The surface this nanobody covers on its target, the nucleoid-associated protein KY440_08315 from Actinomycetota, is an exposed strand edge with a helical patch beside it. The strand offers backbone hydrogen bonds, while the helices present leucines and threonines bordered by more polar side chains.

Target sequence: MQQLMKQAQKMQQQLAQAQEQLAATEVSGTAGGGLVTATVTGSGEVLAVKIDPKAVDPDDVESLEDLVVAAIRDAASNAQELQQTTMGPLAGGLGGLGLPGM

Starting binder: DVQLVESGGGLVHPGGSLRLSCAASGRTASLLVMGWFRQAPGKDREFVAAIRLDDGSTYYADSVQGRFTISRDNDKNSVYLQMNSLKPEDTAVYYCAAAVHTYDLFGPEFYKYWGRGTQVTVSS

The predicted pose of the binder on its target:
Amino acid sequence: MQQLMKQAQKMQQQLAQAQEQLAATEVSGTAGGGLVTATVTGSGEVLAVKIDPKAVDPDDVESLEDLVVAAIRDAASNAQELQQTTMGPLAGGLGGLGLPGM
Amino acid sequence: DVQLVESGGGLVHPGGSLRLSCAASGRTASLLVMGWFRQAPGKDREFVAAIRLDDGSTYYADSVQGRFTISRDNDKNSVYLQMNSLKPEDTAVYYCAAAVHTYDLFGPEFYKYWGRGTQVTVSS
């Protein structure tokens, strides 16, 4: 029995399961002390932005735009950290075995 | 940018009760989960309990199920751990932890923010 190939197949299954779970996971980020909150998936897809009405000034739309970008970037950074925590050991394990693209 | 402060630890006899509190401050709007871990001397940090801040769902380690209750204060970003029927095996430093995602509530590596811990000692 090819123990190395069986081990690689199991790790590839674990990677796929982690990817599916990340896509179903919510990850949040915030800017302006909570004035804007963004929600993304663990895979980085933007799901929602919530804006506190106190952040809205019709005469200064640029500040709100900046807060929205910052909140989304914060959520994306948190999703990237989660991806590394879940996927990093699995990817490193496959790389340690020397198997291509598994 | 998020600080977690535990309180309520102490010395108690077996069968007694303690209530731990954890207050979150700073950029708390992004927190989705808060929970408790504990570490006994010479052992790994282990999961105790967690609560999802969005829907109030609670989760417990098997060793504390039915004896411990996690709850939250909706207005203050505070969580509590009511510990009843305490045993010597519950002796540990208890840490408050918080996460910005809902992926895995049981592994300490999935929590971004940690308190300094509070000592709980159960001794006859």

All structures and binding effects here are computed rather than measured, so they may be mistaken. Numbering runs sequentially along each chain and follows no antibody scheme. Each variant is built on and compared with the current lead, initially the starting binder.

The first change is Y103F in CDR3, where the tyrosine lies against target Q21, L22, T25, L82 and T86. With Y103F, the binder's predicted hold on the target is about the same. Phenylalanine reaches the same residues, which suggests that the hydroxyl adds little here. The starting binder remains the current lead.

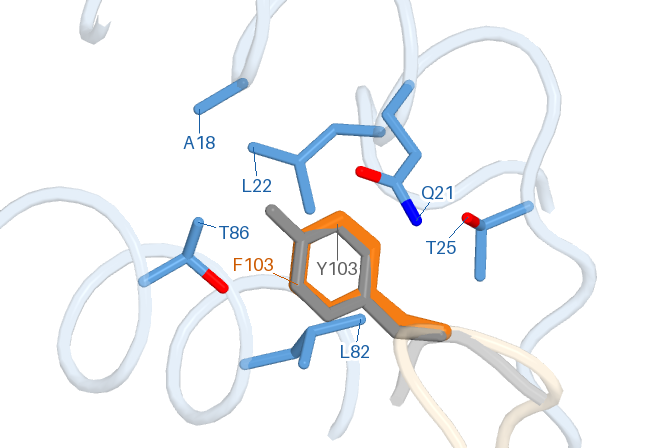
Y103F near target Q21, L22, T25, L82 and T86, with the old side chain gray, the new one orange and target residues blue. Dashes in these pictures mark polar contacts in a single prediction; the text follows the consensus of the predictions, so the two can differ.

Next is V100F. This CDR3 valine pairs its backbone with that of target S28 and rests against N78. When V100F is introduced, the modelled complex is weaker. Phenylalanine keeps those contacts, but binder E109, F110 and K112 lose theirs with target T85, L82 and N78, respectively. The larger ring probably pushes that stretch of CDR3 off the helix.

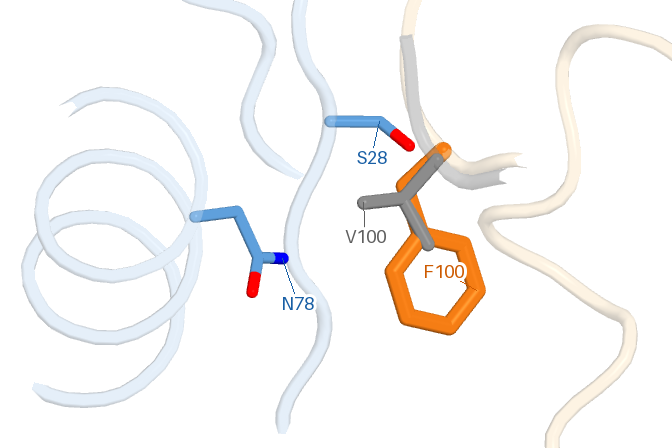
V100F beside target S28 and N78.

T102Y replaces a CDR3 threonine whose backbone hydrogen-bonds to the backbone of target E26. When you put T102Y into the binder, predicted affinity falls sharply. No reliable bound arrangement emerges, so there are no new contacts to inspect. A bulky ring may be hard to accommodate where the backbones approach so closely.

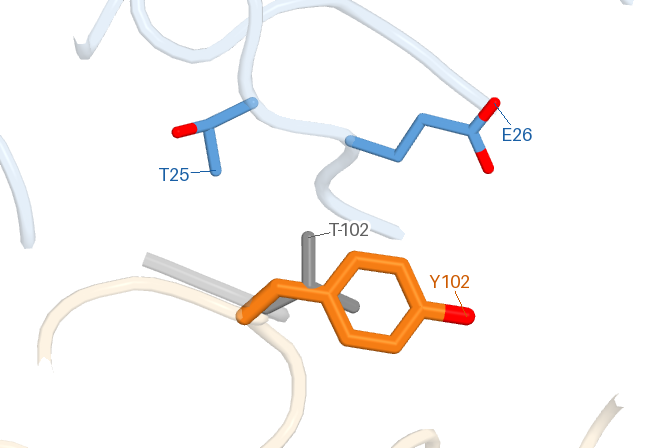
T102Y overlaid on the earlier design's pose, near target T25 and E26.

In CDR1, L32S replaces a leucine that leans on target S28. The predicted direction for binding is steeply downward. The binder can no longer be placed on the target with confidence. Serine is small and polar, and presumably cannot supply the nonpolar cover that leucine gives the strand.

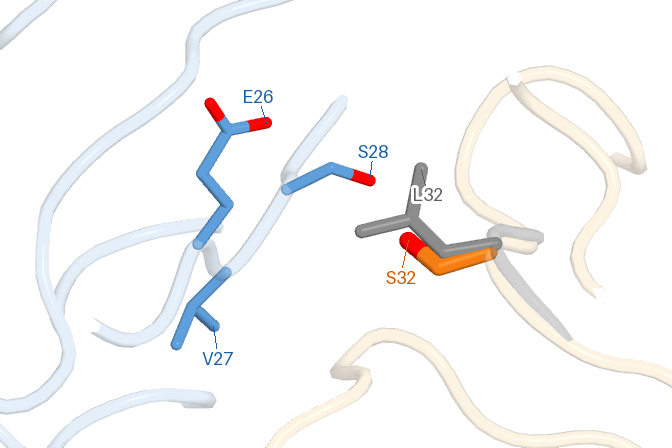
L32S overlaid on the earlier design's pose, with target E26, V27 and S28.

H101D/E109Y/K112Y alters CDR3, where H101 sits against target V27 and L82, E109 touches T85, and K112 hydrogen-bonds to N78. In this variant, predicted recognition of the target is far poorer than in the current lead. Its binding geometry is uncertain. A carboxylate beside valine and leucine could be costly, as could the added rings, but the effects cannot be separated.

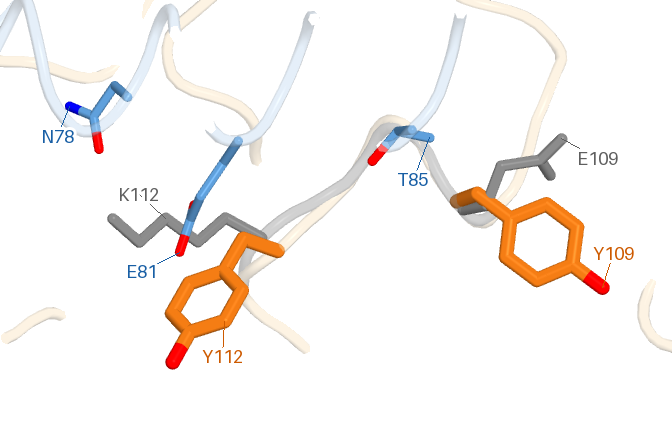
E109Y and K112Y overlaid on the earlier design's pose, near target N78, E81 and T85.

Y111F removes the hydroxyl from a CDR3 tyrosine that has no persistent contact with the target. With Y111F, the binder's predicted hold tightens, and this becomes the current lead. Phenylalanine makes no lasting contact either, but the backbone of binder V100 gains further hydrogen bonding to target S28. The benefit is likely indirect, perhaps through how the loop settles against the strand.

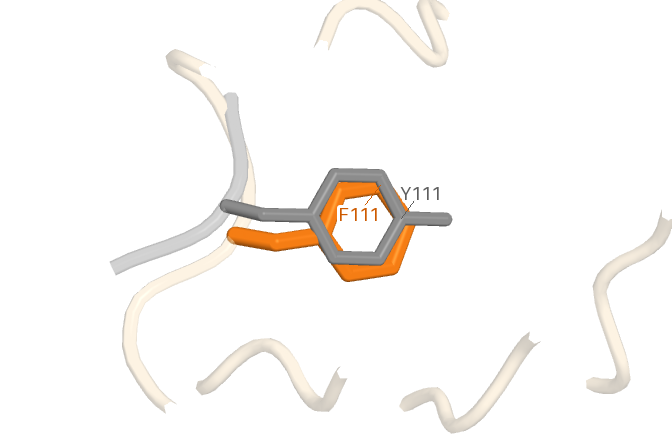
Y111F, with no target residue close enough to be drawn.

S30G/Y103L/F111Y combines new changes with a reversal of that one. In the current lead, binder S30 bonds through its backbone to target S28, F111 stays off the target, and Y103 covers its original patch while also hydrogen-bonding to Q21. When the set is introduced, the computed complex is weaker. Glycine keeps the backbone bond, but leucine loses target Q21 and L22. Binder R27 also parts from target G33, and F110 from T86. Undoing Y111F plausibly contributes, so leucine cannot be judged alone.

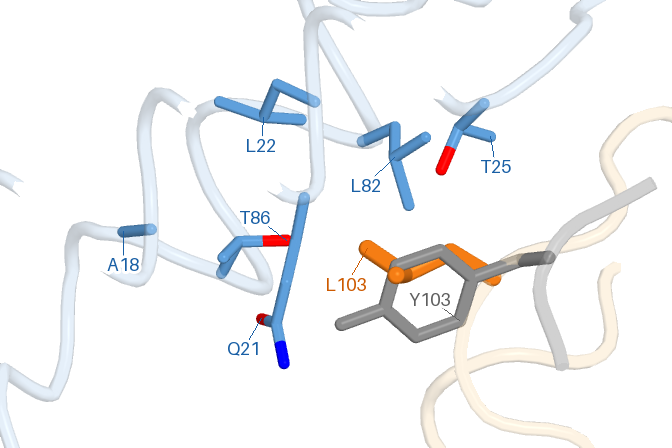
Y103L among target Q21, L22, T25, L82 and T86.

Y103V is a single change to that tyrosine, which bonds to target Q21 and spans L22, T25, L82 and T86. When you put valine there, expected affinity falls. Contact shrinks to Q21 and L82, without the hydrogen bond. Valine seems too short to fill this space between the helices.

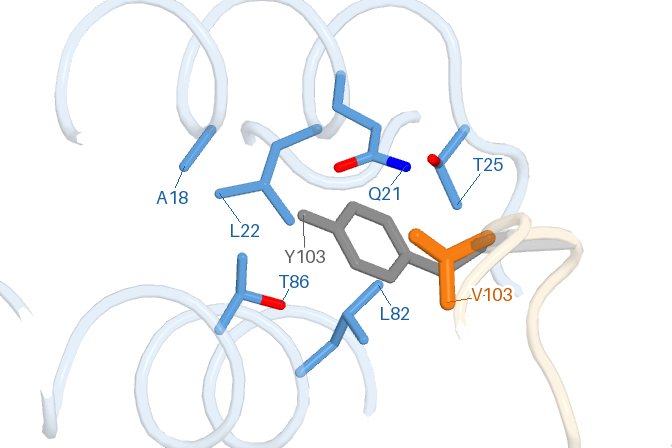
Y103V facing target Q21, L22, T25, L82 and T86.

L32F puts a ring in place of the leucine, which now lies across target E26, V27 and S28. For L32F, the binding prediction points downward. Phenylalanine touches the same residues, and binder D54 is no longer near the like charge of target E26. That should help if anything, so the contacts do not explain the loss. A rigid ring may simply fit the strand less well.

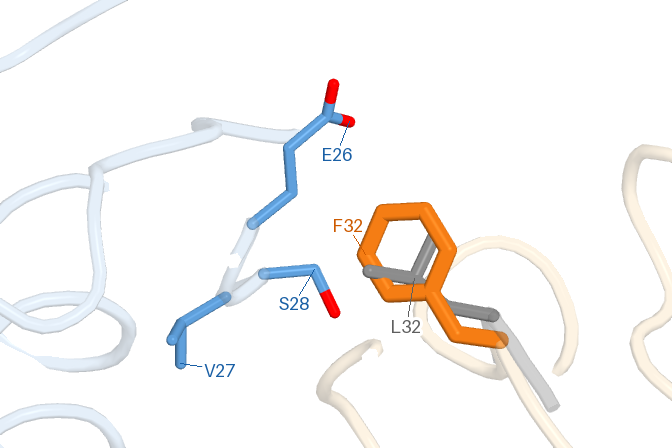
L32F against target E26, V27 and S28.

R27Q removes a positive charge from CDR1. The arginine originally bonded to the backbone of target T30 and formed a salt bridge with D74, but in the current lead it rests on G33. In the R27Q variant, predicted recognition roughly equals that of the current lead. Glutamine also meets G33, so the charge appears dispensable. The change is not kept.

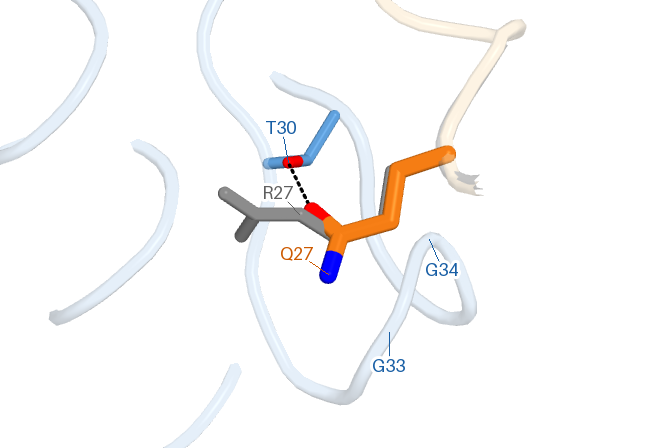
R27Q near target T30, G33 and G34.

Y103I again replaces the tyrosine that bonds to target Q21 and contacts L22, T25, L82 and T86. With Y103I, the modelled hold on the target tightens, and the change joins Y111F in the current lead. Isoleucine touches just Q21, L82 and T86, while binder L105 now reaches Q21. Its compact, branched shape may let the loop nestle in while retaining the T86 contact that valine lacks.

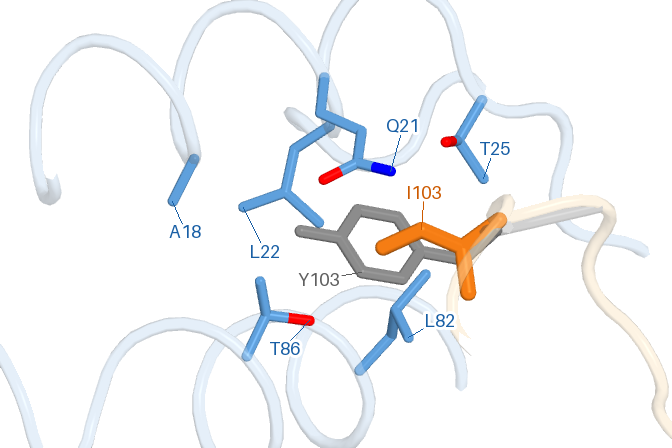
Y103I among target Q21, L22, T25, L82 and T86.

F110Y adds a hydroxyl to the CDR3 ring lying on target L82, T85 and T86. When F110Y is introduced, the predicted complex is essentially no different in strength, and the current lead stands. Tyrosine covers the same residues, suggesting that the ring does the work and the hydroxyl is merely tolerated.

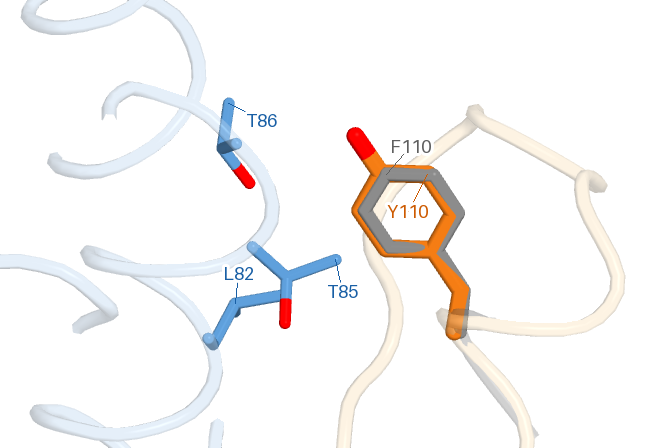
F110Y against target L82, T85 and T86.

I103M swaps the isoleucine on target Q21, L82 and T86 for a longer, unbranched side chain. When you put I103M into the binder, computed affinity falls. Methionine additionally reaches L22 and T25, but binder L105 loses Q21. Wider contact need not mean a better fit, and ordering a flexible methionine may carry its own cost.

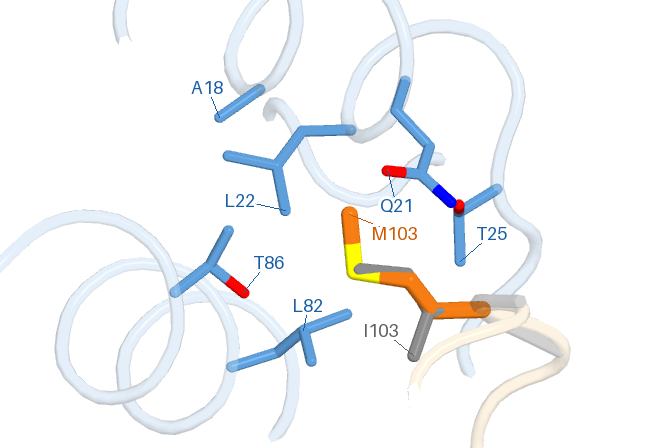
I103M with target Q21, L22, T25, L82 and T86.

L32Y replaces the leucine over target E26, V27 and S28. Here predicted binding heads sharply downward. Tyrosine keeps those contacts and hydrogen-bonds to E26, and binder D54 is no longer close to that glutamate, but I103 loses target T86. As with phenylalanine, the ring may be too large, shifting the binder in a way the new bond cannot repay.

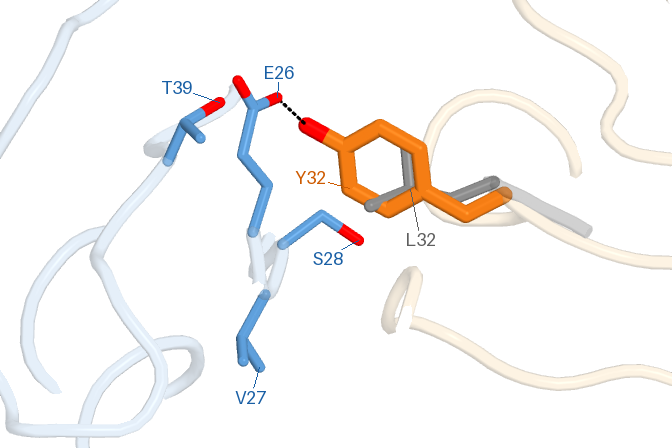
L32Y beside target E26, V27, S28 and T39.

A29S changes a CDR1 alanine that only grazes target T30, G34 and T37. In the A29S variant, expected recognition is about level with the current lead, which stays as it is. Serine brushes the same residues just as lightly, probably too far out on the rim for its hydroxyl to matter.

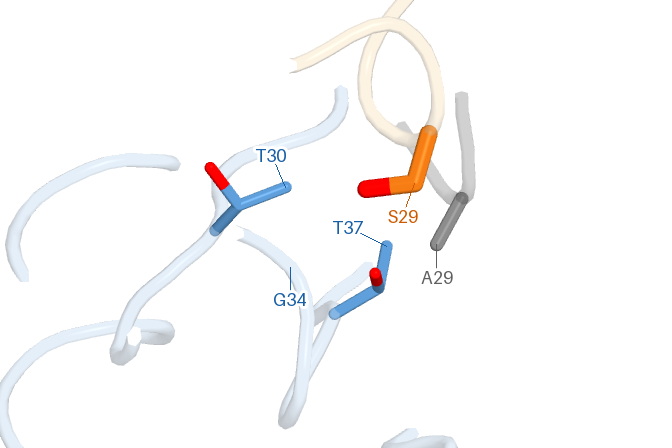
A29S near target T30, G34 and T37.

A29Q/L31Q/I103V changes that same alanine, a leucine that skims target S28, and the isoleucine on Q21, L82 and T86. With these changes, the predicted hold loosens greatly. Binder Q29 remains marginal, Q31 has no stable contact, and V103 trades target T86 for T25. Binder V100 also loses part of its hydrogen bonding to S28. Valine's earlier result makes it a suspect, though either glutamine could contribute.

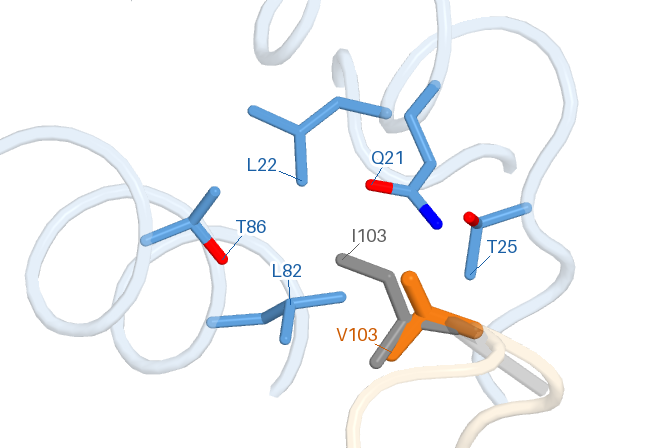
I103V among target Q21, L22, T25, L82 and T86.

S30G/A99R/F110Y involves the serine whose backbone bonds to target S28, a CDR3 alanine without sustained target contact, and the ring on L82, T85 and T86. When these are introduced, the modelled complex is tighter, and all three pass into the current lead. G30 and Y110 keep the old contacts, R99 finds no regular partner on the target, and binder L32 loses E26. None of this explains the gain. F110Y alone makes little difference, so glycine or arginine may be shaping the loops, but neither is tested separately.

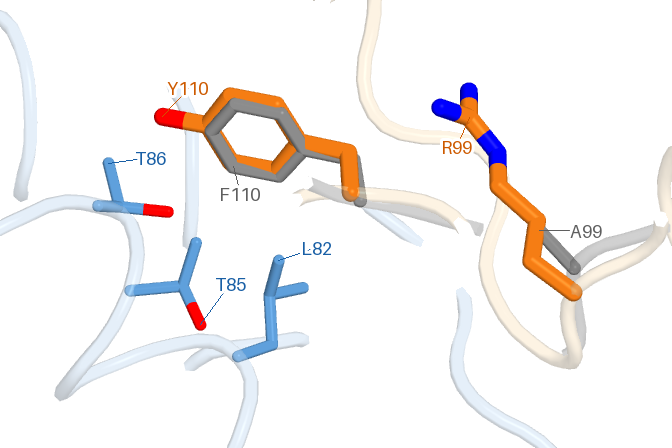
F110Y and A99R, with target L82, T85 and T86.

In CDR2, R52L replaces an arginine in glancing contact with target E26. When you put R52L into the binder, predicted affinity holds roughly steady, and the change is not adopted. Leucine does not engage the target, and binder D54 no longer sits near E26. Losing a weak attraction and a weak repulsion together may leave little net effect.

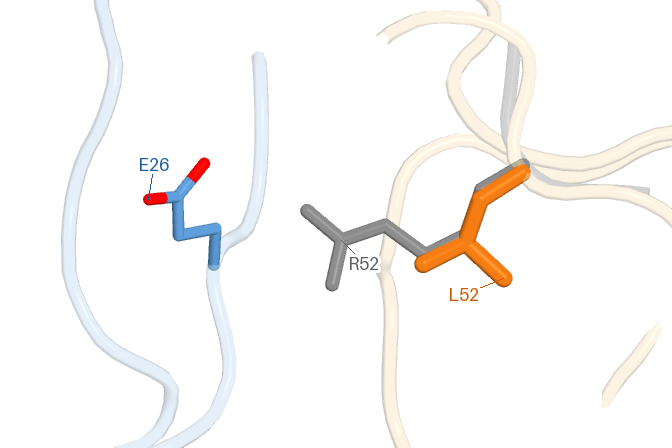
R52L near target E26.

L32F/V100F/Y110H changes the leucine on target V27 and S28, the valine that bonds to S28 and touches N78, and the tyrosine on L82, T85 and T86. In this variant, predicted recognition is far poorer than in the current lead. F32 adds contact with E26, while F100 keeps its backbone bonds but loses N78. H110 hydrogen-bonds to T85 but leaves L82, and binder E109 loses T85. Each phenylalanine is unfavorable alone in an earlier lead, so their costs may add up, while histidine's share is unknown.

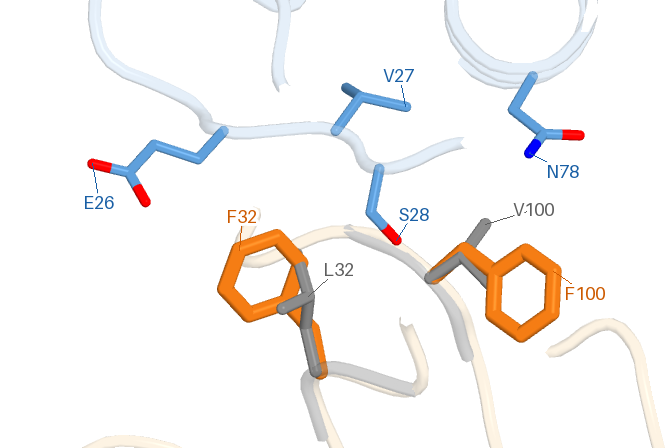
V100F and L32F beside target E26, V27, S28 and N78.

The best design overall carries S30G/A99R/Y103I/F110Y/Y111F. It is predicted to bind far better than the starting binder, and its interface is modelled with confidence.

Final sequence: DVQLVESGGGLVHPGGSLRLSCAASGRTAGLLVMGWFRQAPGKDREFVAAIRLDDGSTYYADSVQGRFTISRDNDKNSVYLQMNSLKPEDTAVYYCAARVHTIDLFGPEYFKYWGRGTQVTVSS

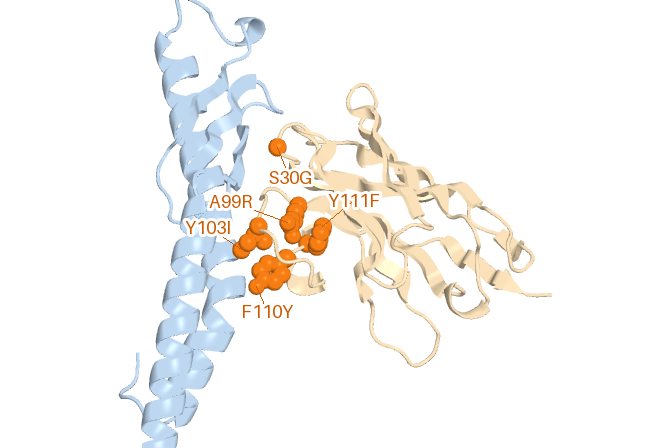
The whole final complex, with the target pale blue, the binder pale orange and side chains that differ from the start as orange spheres.

For this target, the predictions favor a binder that lays its backbone along the strand edge, with binder positions 30 and 100 bonding to target S28 and position 102 to E26. Side chains of modest size suit this region: leucine at 32, valine at 100 and threonine at 102. Avoid aromatic rings at these three positions, and avoid shrinking 32 to serine.

Against the helices, the predictions prefer isoleucine at binder 103, on target Q21, L82 and T86, over tyrosine, shorter valine or flexible methionine. Either phenylalanine or tyrosine at 110 covers L82, T85 and T86. Binder H101 on target V27 and L82, L105 on Q21, E109 on T85 and K112, now in a salt bridge with E81, complete the interface and are sensible to keep, though none is varied alone.

Behind the contact surface, phenylalanine is favored at binder 111, while G30 and R99 are supported only as a set with Y110. Peripheral positions 27, 29 and 52 tolerate the single changes tried. Throughout, predicted binding seems to depend more on side chains that let the loops sit closely than on reaching additional target residues.